Our target is gamma-glutamylcyclotransferase from Heliorestis.

Here is the target's sequence: MSILYFAYGSCMDKERLMEAGVIEEFELIGIGRIDGWRFCMNKRSGCRRYVWANVEKDEKSYVYGVLYQVSDRGHKYLDHREQYPEHYEKEYVTVKIEEHLYENVMIYVATAEYKCQAGLPTTQKYEIELNRGGASLPEPYRTQSLLKEIQRCQSYKK

And here is the minibinder we start from: QITPSTKEELREILAYYKQNEDKFFNPFPPDGDDDDDDDGDSDYAEFRRQFYEEAIRRLEAALS

Folding the sequences together gives this model.
Amino acid sequence: MSILYFAYGSCMDKERLMEAGVIEEFELIGIGRIDGWRFCMNKRSGCRRYVWANVEKDEKSYVYGVLYQVSDRGHKYLDHREQYPEHYEKEYVTVKIEEHLYENVMIYVATAEYKCQAGLPTTQKYEIELNRGGASLPEPYRTQSLLKEIQRCQSYKK
Amino acid sequence: QITPSTKEELREILAYYKQNEDKFFNPFPPDGDDDDDDDGDSDYAEFRRQFYEEAIRRLEAALS
């Protein structure tokens, strides 16, 4: 059974999905928004040296991303990639695209154990994927939320 | 189930996968210090192999 999935991180990048060998499992619905969430670069890598994208509840914020319809095979891939349920857990949200609402949309949210309290950077590869996947996101979100948060975490590079 | 795409798009996807088969089966050590990829786990490597082989079968069937 297929699912609705909202990507706010590297899976916004179609080239990433092609490189991963899974692009045919993802049908693009559109660029959408979730309200009451904030984009963060604070999900700790397993090696503890890097952070990846996450979202946290924040009543006055919003997150833009890409809404996909995802096959059962695509969902299985995502769970393995996101190391569900240890690294990320699932939440179900409403995504808005223009005037249309999509309910019961799955997002991944970092578990408490994998939220980073210390400042850590992300990799150059991950930053490239976020920039490519985020290129069509609306302003001011792209600049003031996505890119600003990336710049903040990358300030921790040696 | 493959989502709706033109047959030309499916052919391009299939060609890319076949041209890059080694990247799907033989993950290389990450450049620099990133070891958060899953290529060092034998269960994940077997998952990737099986997943790729099934993707090829499904794409070929859709194009037949």

Every structure and every verdict on binding that follows comes from a prediction, and none from a measurement.

## Trial 1: position 55

Once the p.Ala55Ser variant is adopted, the binder is predicted to bind the target more tightly. Ala55, in the binder's second helix, only grazes the target's Glu24 and Arg73. Serine adds a hydroxyl, which can both donate and accept hydrogen bonds, and here it bonds to both residues. That probably explains the gain: a small polar group suits a spot between opposite charges. This variant becomes the parent sequence, the one we build on.

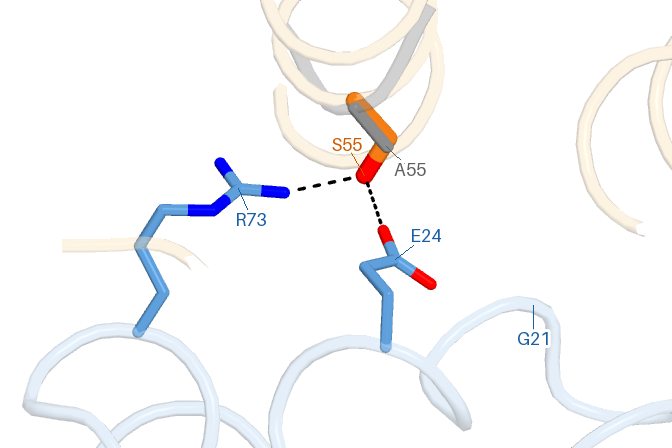
Here is p.Ala55Ser with target Gly21, Glu24 and Arg73; in the close-ups the old side chain is gray, the new one orange and the target's residues blue. Throughout, dashed lines are the polar contacts of just the one model drawn; the text counts only contacts that most of the models share.

## Trial 2: positions 24 and 51

After p.Phe24Arg/p.Phe51Gln, predicted binding deteriorates sharply. In the parent sequence, Phe24 of the first helix rests on target Ala20 and Gly21. Phe51 of the second helix lies against target Val22, Arg73 and Tyr77, with a backbone hydrogen bond to Arg73. With both rings replaced by polar side chains, the binder cannot be placed reliably. Lost hydrophobic packing is a plausible cause, though we cannot divide the blame. We keep the parent sequence.

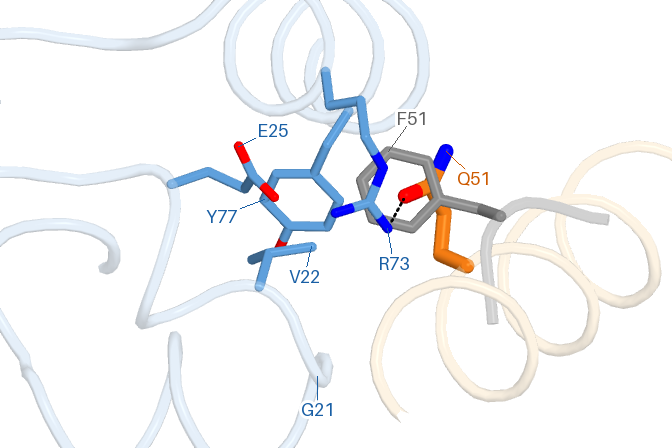
We see p.Phe51Gln among target Gly21, Val22, Glu25, Arg73 and Tyr77.

## Trial 3: position 51

Taken on its own, p.Phe51Tyr appears to strongly disfavor binding in the prediction. All we add is a hydroxyl on the ring that meets target Val22, Arg73 and Tyr77, yet no trustworthy binding arrangement emerges. Perhaps this version of the interface accommodates that polar group poorly, but we have no new contacts to check the idea against. Phe51 stays.

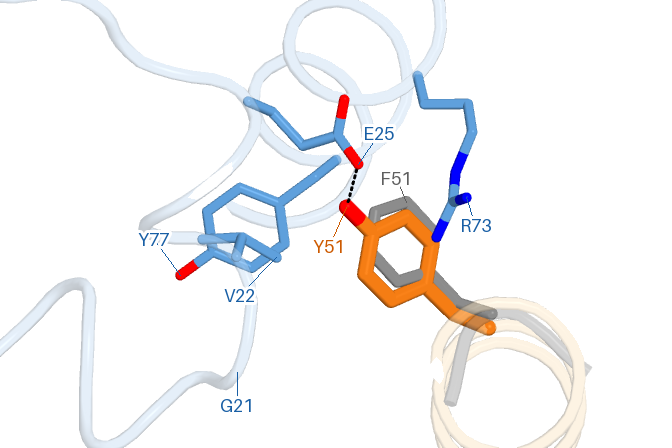
This is p.Phe51Tyr beside target Val22, Arg73 and Tyr77.

## Trial 4: positions 1, 32, 48 and 51

The combination p.Gln1Leu/p.Gly32Trp/p.Arg48Glu/p.Phe51Ala probably impairs binding severely, going by the model. Binder Gln1 and Gly32, both in loops, only brush target Ser71 and Trp52, respectively. The second helix has more to lose: Arg48 hydrogen-bonds to the backbone of target Ala20, a donor role glutamate cannot fill, and alanine removes the ring at 51. Either loss might be why the complex becomes uncertain, as might the loop mutations. We take none forward.

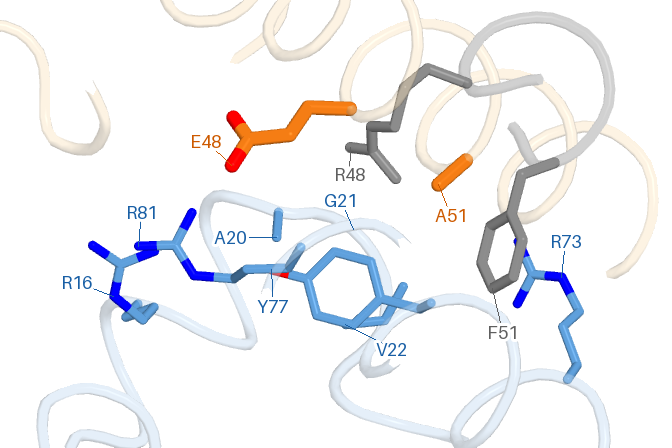
Here p.Phe51Ala/p.Arg48Glu appears with target residues including Ala20, Val22, Arg73 and Tyr77.

## Trial 5: position 35

Carrying p.Asp35Glu, the binder is expected to bind much like the parent sequence. Asp35, in the binder's long acidic loop, leans on target Cys47. Glutamate keeps the charge, adds a methylene, and makes only glancing contact with target Cys47 and Arg49. So close packing here seems to matter little, and we stay with Asp35.

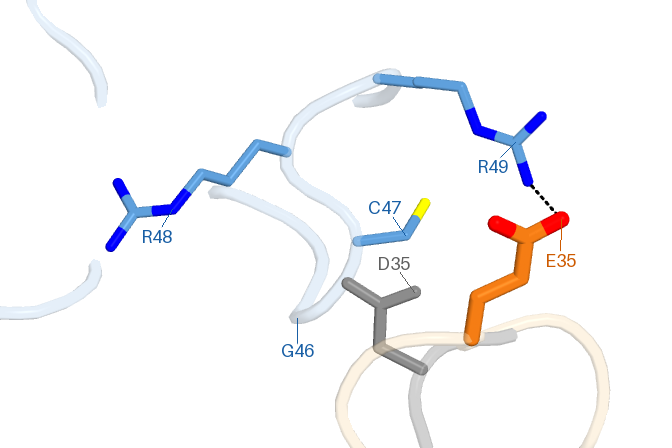
We see p.Asp35Glu near the target stretch from Gly46 to Arg49.

## Trial 6: position 47

With the p.Phe47Ala variant in place, the binder is predicted to bind far more loosely. Phe47, in the second helix, sits against Lys76, Tyr77 and His80 on a target helix. A phenyl ring offers a broad surface to those rings and to lysine's hydrocarbon stem, which a methyl group can hardly match. The model no longer finds a dependable placement, suggesting that this packing is an anchor. We keep Phe47.

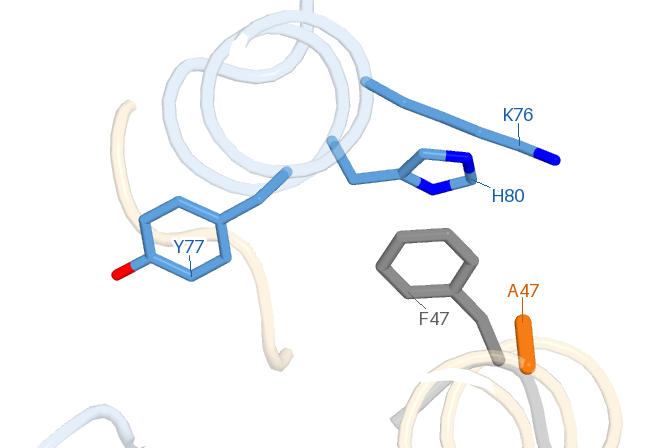
This is p.Phe47Ala, laid onto the parent sequence's pose, with target Lys76, Tyr77 and His80.

## Trial 7: position 3

After p.Thr3Met, computed binding improves. In the parent sequence, Thr3, on the binder's N-terminal tail, scarcely reaches Glu27 on a target strand. The longer, flexible methionine settles against it. Remember that glutamate has methylenes behind its charge, and covering them may be what helps. Met3 joins the parent sequence.

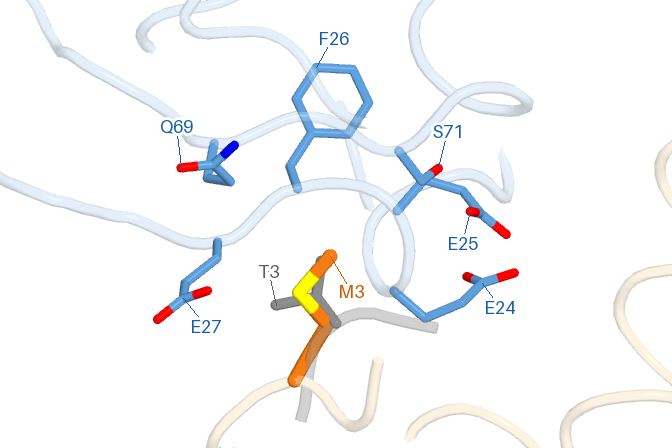
Here is p.Thr3Met with target Glu27 and neighbors including Phe26, Gln69 and Ser71.

## Trial 8: positions 16, 47, 54 and 59

Taken together, p.Tyr16Ala/p.Phe47Glu/p.Glu54Lys/p.Leu59Ile appears to disfavor modelled binding heavily. All of these helical positions touch the target: Tyr16 at Met18 and Glu19, Phe47 at Tyr77 and His80, Glu54 at Arg73, and Leu59 at Glu24. The variant removes aromatic rings, brings a positive charge toward target Arg73 and reshapes the side chain at 59. It has no credible docked structure. Losing Phe47 could be enough, as the alanine trial suggests, so we learn little about the others. The parent sequence stands.

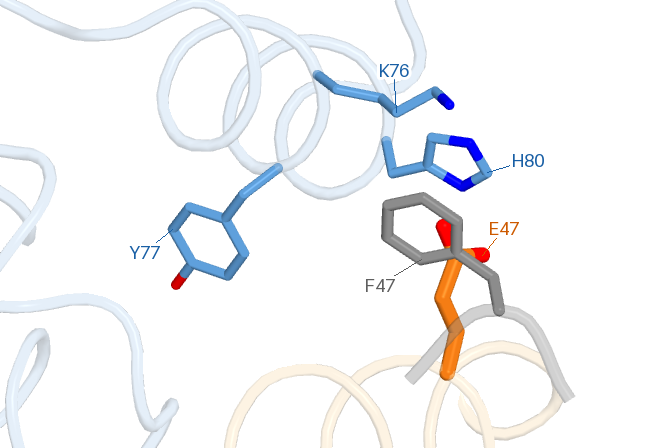
We see p.Phe47Glu facing target Lys76, Tyr77 and His80.

## Trial 9: position 59

According to the prediction, p.Leu59Ala probably impairs binding a great deal. Leu59, late in the second helix, lies against target Glu24, and with alanine there the binder's position becomes uncertain. That is a large effect for a modest contact. Leucine may shelter the neighboring hydrogen bonds to Glu24, or support the binder's own fold; the contacts alone do not tell us. We retain it.

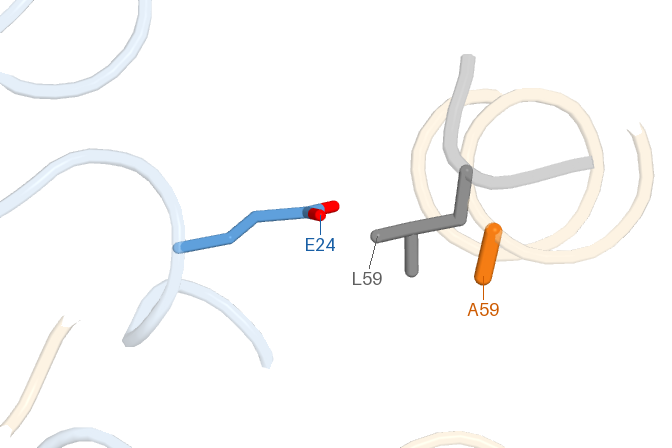
This is p.Leu59Ala next to target Glu24.

## Trial 10: positions 24 and 51

Carrying p.Phe24Leu/p.Phe51Tyr, the binder is predicted to bind far worse than the parent sequence. The binder shifts on the target. Its Leu24 still touches target Ala20 but gives up Gly21, perhaps because a flat ring covers exposed backbone better. Tyr51 keeps the packing against target Val22, Arg73 and Tyr77 but loses the backbone hydrogen bond to Arg73. Since tyrosine alone has already fared badly, we cannot pin this on leucine. Neither is kept.

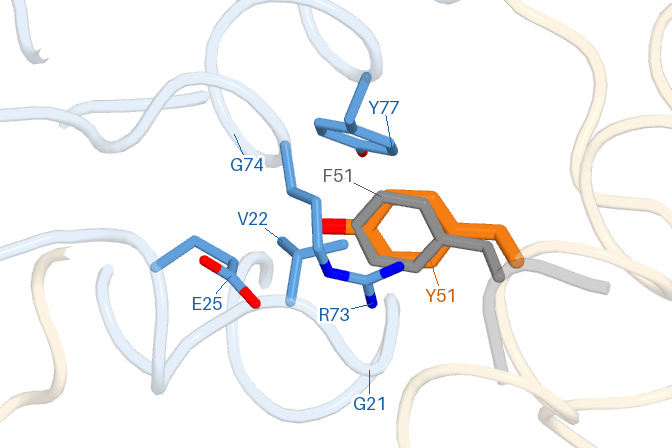
Here p.Phe51Tyr is drawn with target residues including Val22, Arg73, Gly74 and Tyr77.

## Trial 11: position 17

Once we switch to p.Tyr17Gly, the binder is expected to hold the target much more loosely. Look at what Tyr17 does from the first helix. It hydrogen-bonds to the backbone of target Gly21, Val22 and Ile23, presses against Gly21 and Glu24, and hydrogen-bonds to Glu24 too. Glycine removes the whole side chain and also tends to destabilize helices. Both effects could explain why no convincing complex remains. Tyr17 stays.

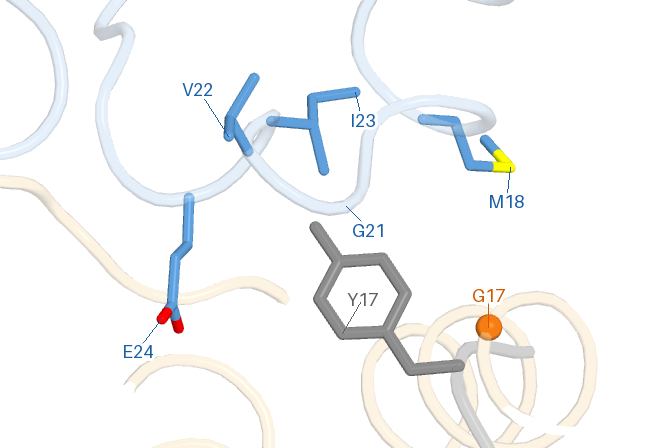
We see p.Tyr17Gly with target Met18 and the stretch from Gly21 to Glu24.

## Trial 12: positions 38 and 39

Predicted binding after p.Asp38Thr/p.Asp39Ala improves. Neither loop position does much directly. Asp38 skims target Gln83, Thr38 skims His80, Arg81 and Gln83, and position 39 has no lasting contact before or after.

But the binder shifts, and its unchanged Asp37 gains a salt bridge to target Lys43, packing against Ser45 and a hydrogen bond to the backbone of Gly46. Thinning out the crowded negative charges may let the loop settle where Asp37 finds partners. We carry both mutations forward, without knowing which matters more.

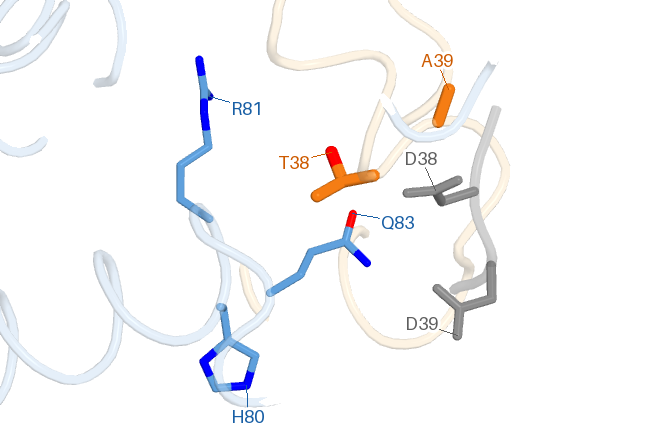
This is p.Asp38Thr/p.Asp39Ala, with the old binder laid onto the new pose, near target His80, Arg81 and Gln83.

## Trial 13: positions 5, 25, 26 and 60

As a group, p.Ser5Lys/p.Phe25Met/p.Asn26Ser/p.Glu60Gln appears to favor binding in the model. Ser5, on the tail, has no regular partner. Lys5 reaches across to hydrogen-bond with the backbone of target Ile23 and Phe26, and lies along Glu24. An amine on a long stem is well suited to backbone carbonyls in an acidic patch.

The other mutated positions make no persistent target contact, before or after. Meanwhile, binder Asp31 gains packing against target Ala20 and Tyr77 and a hydrogen bond to Tyr77. Lys5 is a tempting explanation, but it is not tested alone. The whole set enters the parent sequence.

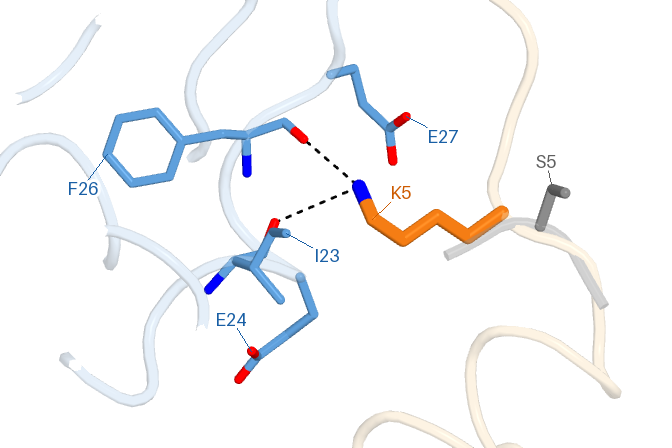
Here is p.Ser5Lys with target Ile23, Glu24, Phe26 and Glu27.

## Trial 14: position 51

On this parent sequence, p.Phe51Tyr probably makes no real difference to predicted binding. Tyrosine preserves the packing against target Val22, Arg73 and Tyr77 and the backbone hydrogen bond to Arg73, and adds a bond to that arginine's backbone.

Recall that the same mutation was very costly in the third trial. The mutations adopted since may hold the binder firmly enough to accommodate the hydroxyl, so its effect seems to depend on context. With nothing gained, we keep Phe51.

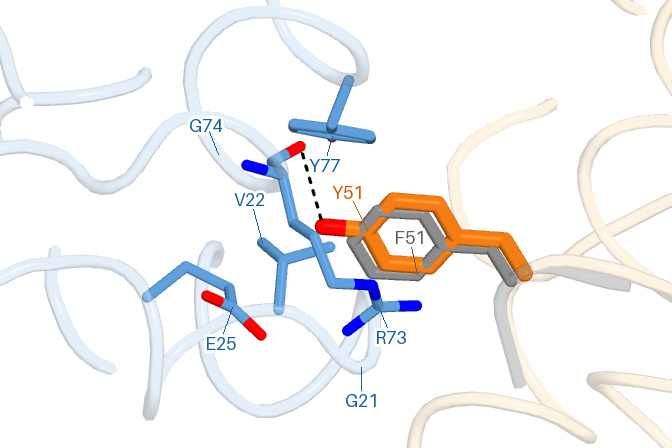
We see p.Phe51Tyr with target Gly21, Val22, Glu25, Arg73, Gly74 and Tyr77.

## Trial 15: positions 5, 13, 16 and 51

With p.Lys5Asp/p.Ile13Met/p.Tyr16Phe/p.Phe51Tyr, the binder is computed to bind much worse than the parent sequence. Asp5 loses the lysine's contacts, as we might expect of a short acid near target Glu24. In the first helix, Ile13 nestles against target Met18, Ile23 and Glu24, whereas Met13 only grazes Glu24. Tyr16 rests on target Met18 and Glu19, whereas Phe16 merely brushes Met18 and Gly21.

The binder shifts. Tyr51 still meets target Val22 and Arg73, but trades Tyr77 and the Arg73 hydrogen bond for packing on Glu25 and bonds to Glu25 and the Gly21 backbone. Binder Thr38, Asp41 and Tyr44 pick up contacts with target Arg81, Gln83 and Tyr77, respectively. However, binder Tyr17 loses its bonds to the Val22 and Ile23 backbone and its packing on Glu24.

Because Tyr51 alone is neutral here, the other mutations probably contribute, perhaps by loosening the first helix. We discard the set.

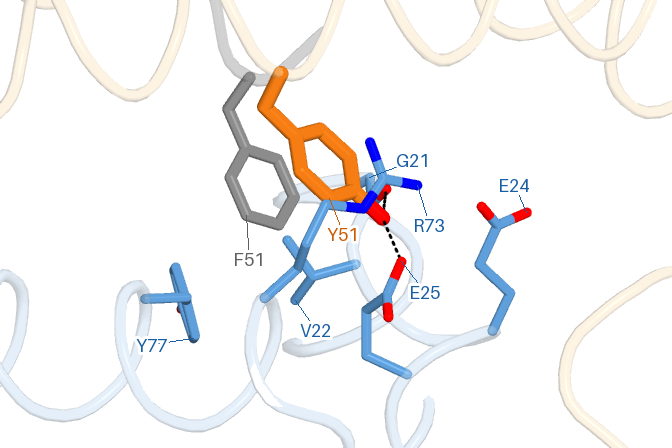
This is p.Phe51Tyr among target Gly21, Val22, Glu24, Glu25, Arg73 and Tyr77.

## Trial 16: positions 1 and 7

When p.Gln1Ser/p.Lys7Arg is introduced, the binder is predicted to bind about as before. At the tip of the tail, Gln1 has no stable partner, and Ser1 only skims target Leu28 and Ile29. Position 7, in the first helix, makes no sustained contact with either side chain. Binder Asp31 loses its packing against target Tyr77, with no evident cost overall. These mutations seem peripheral, and we leave them out.

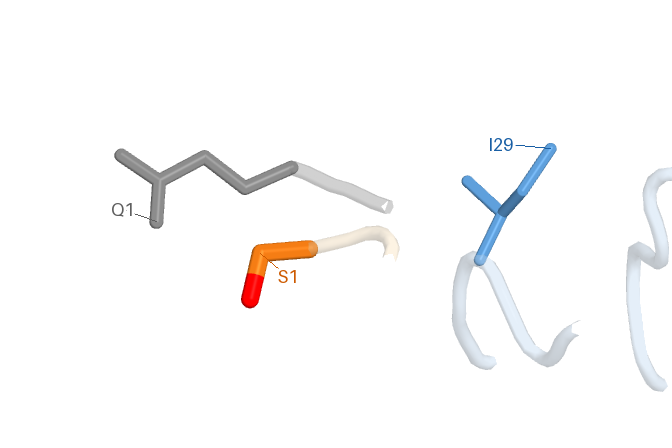
Here is p.Gln1Ser near target Ile29.

## The design and its target

The best design is the one from trial 13, carrying p.Thr3Met/p.Ser5Lys/p.Phe25Met/p.Asn26Ser/p.Asp38Thr/p.Asp39Ala/p.Ala55Ser/p.Glu60Gln. It is predicted to bind far better than our starting point, and its interface is modelled with confidence.

Here is its sequence: QIMPKTKEELREILAYYKQNEDKFMSPFPPDGDDDDDTAGDSDYAEFRRQFYEESIRRLQAALS

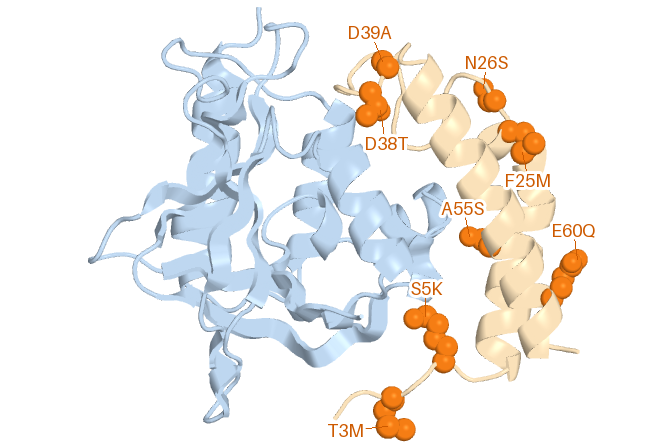
We see the whole final complex, with the target pale blue, the binder pale orange and the side chains that differ from the start as orange spheres.

So what does this target want? The predictions favor aromatic side chains against its helical stretches from Met18 to Glu24 and from Arg73 to Arg81. The best evidence is for binder Tyr17 along the Gly21 to Ile23 backbone, Phe47 on Tyr77 and His80, and Phe51 on Val22, Arg73 and Tyr77. Binder Ile13, Tyr16, Phe24 and Arg48 extend that surface, though they are changed only in combinations.

Around target Glu24, the predictions favor a small hydroxyl at binder position 55, leucine at 59 and probably lysine at 5. Methionine at 3 helps when introduced, although in the final model it is binder Ile2 that rests on target Glu27. In the long loop, the models favor acids that have partners: Asp31 with target Arg16 and Arg81, and Asp37 with target Lys43. The aspartates at 38 and 39 are better replaced, at least as a pair.

What should we avoid? The predictions argue against cutting back binder positions 17, 47 and 59, and against combinations that strip the rings from 24 or 51 or put an acid at 5. And they give us no reason to risk tyrosine at 51, which is neutral at best.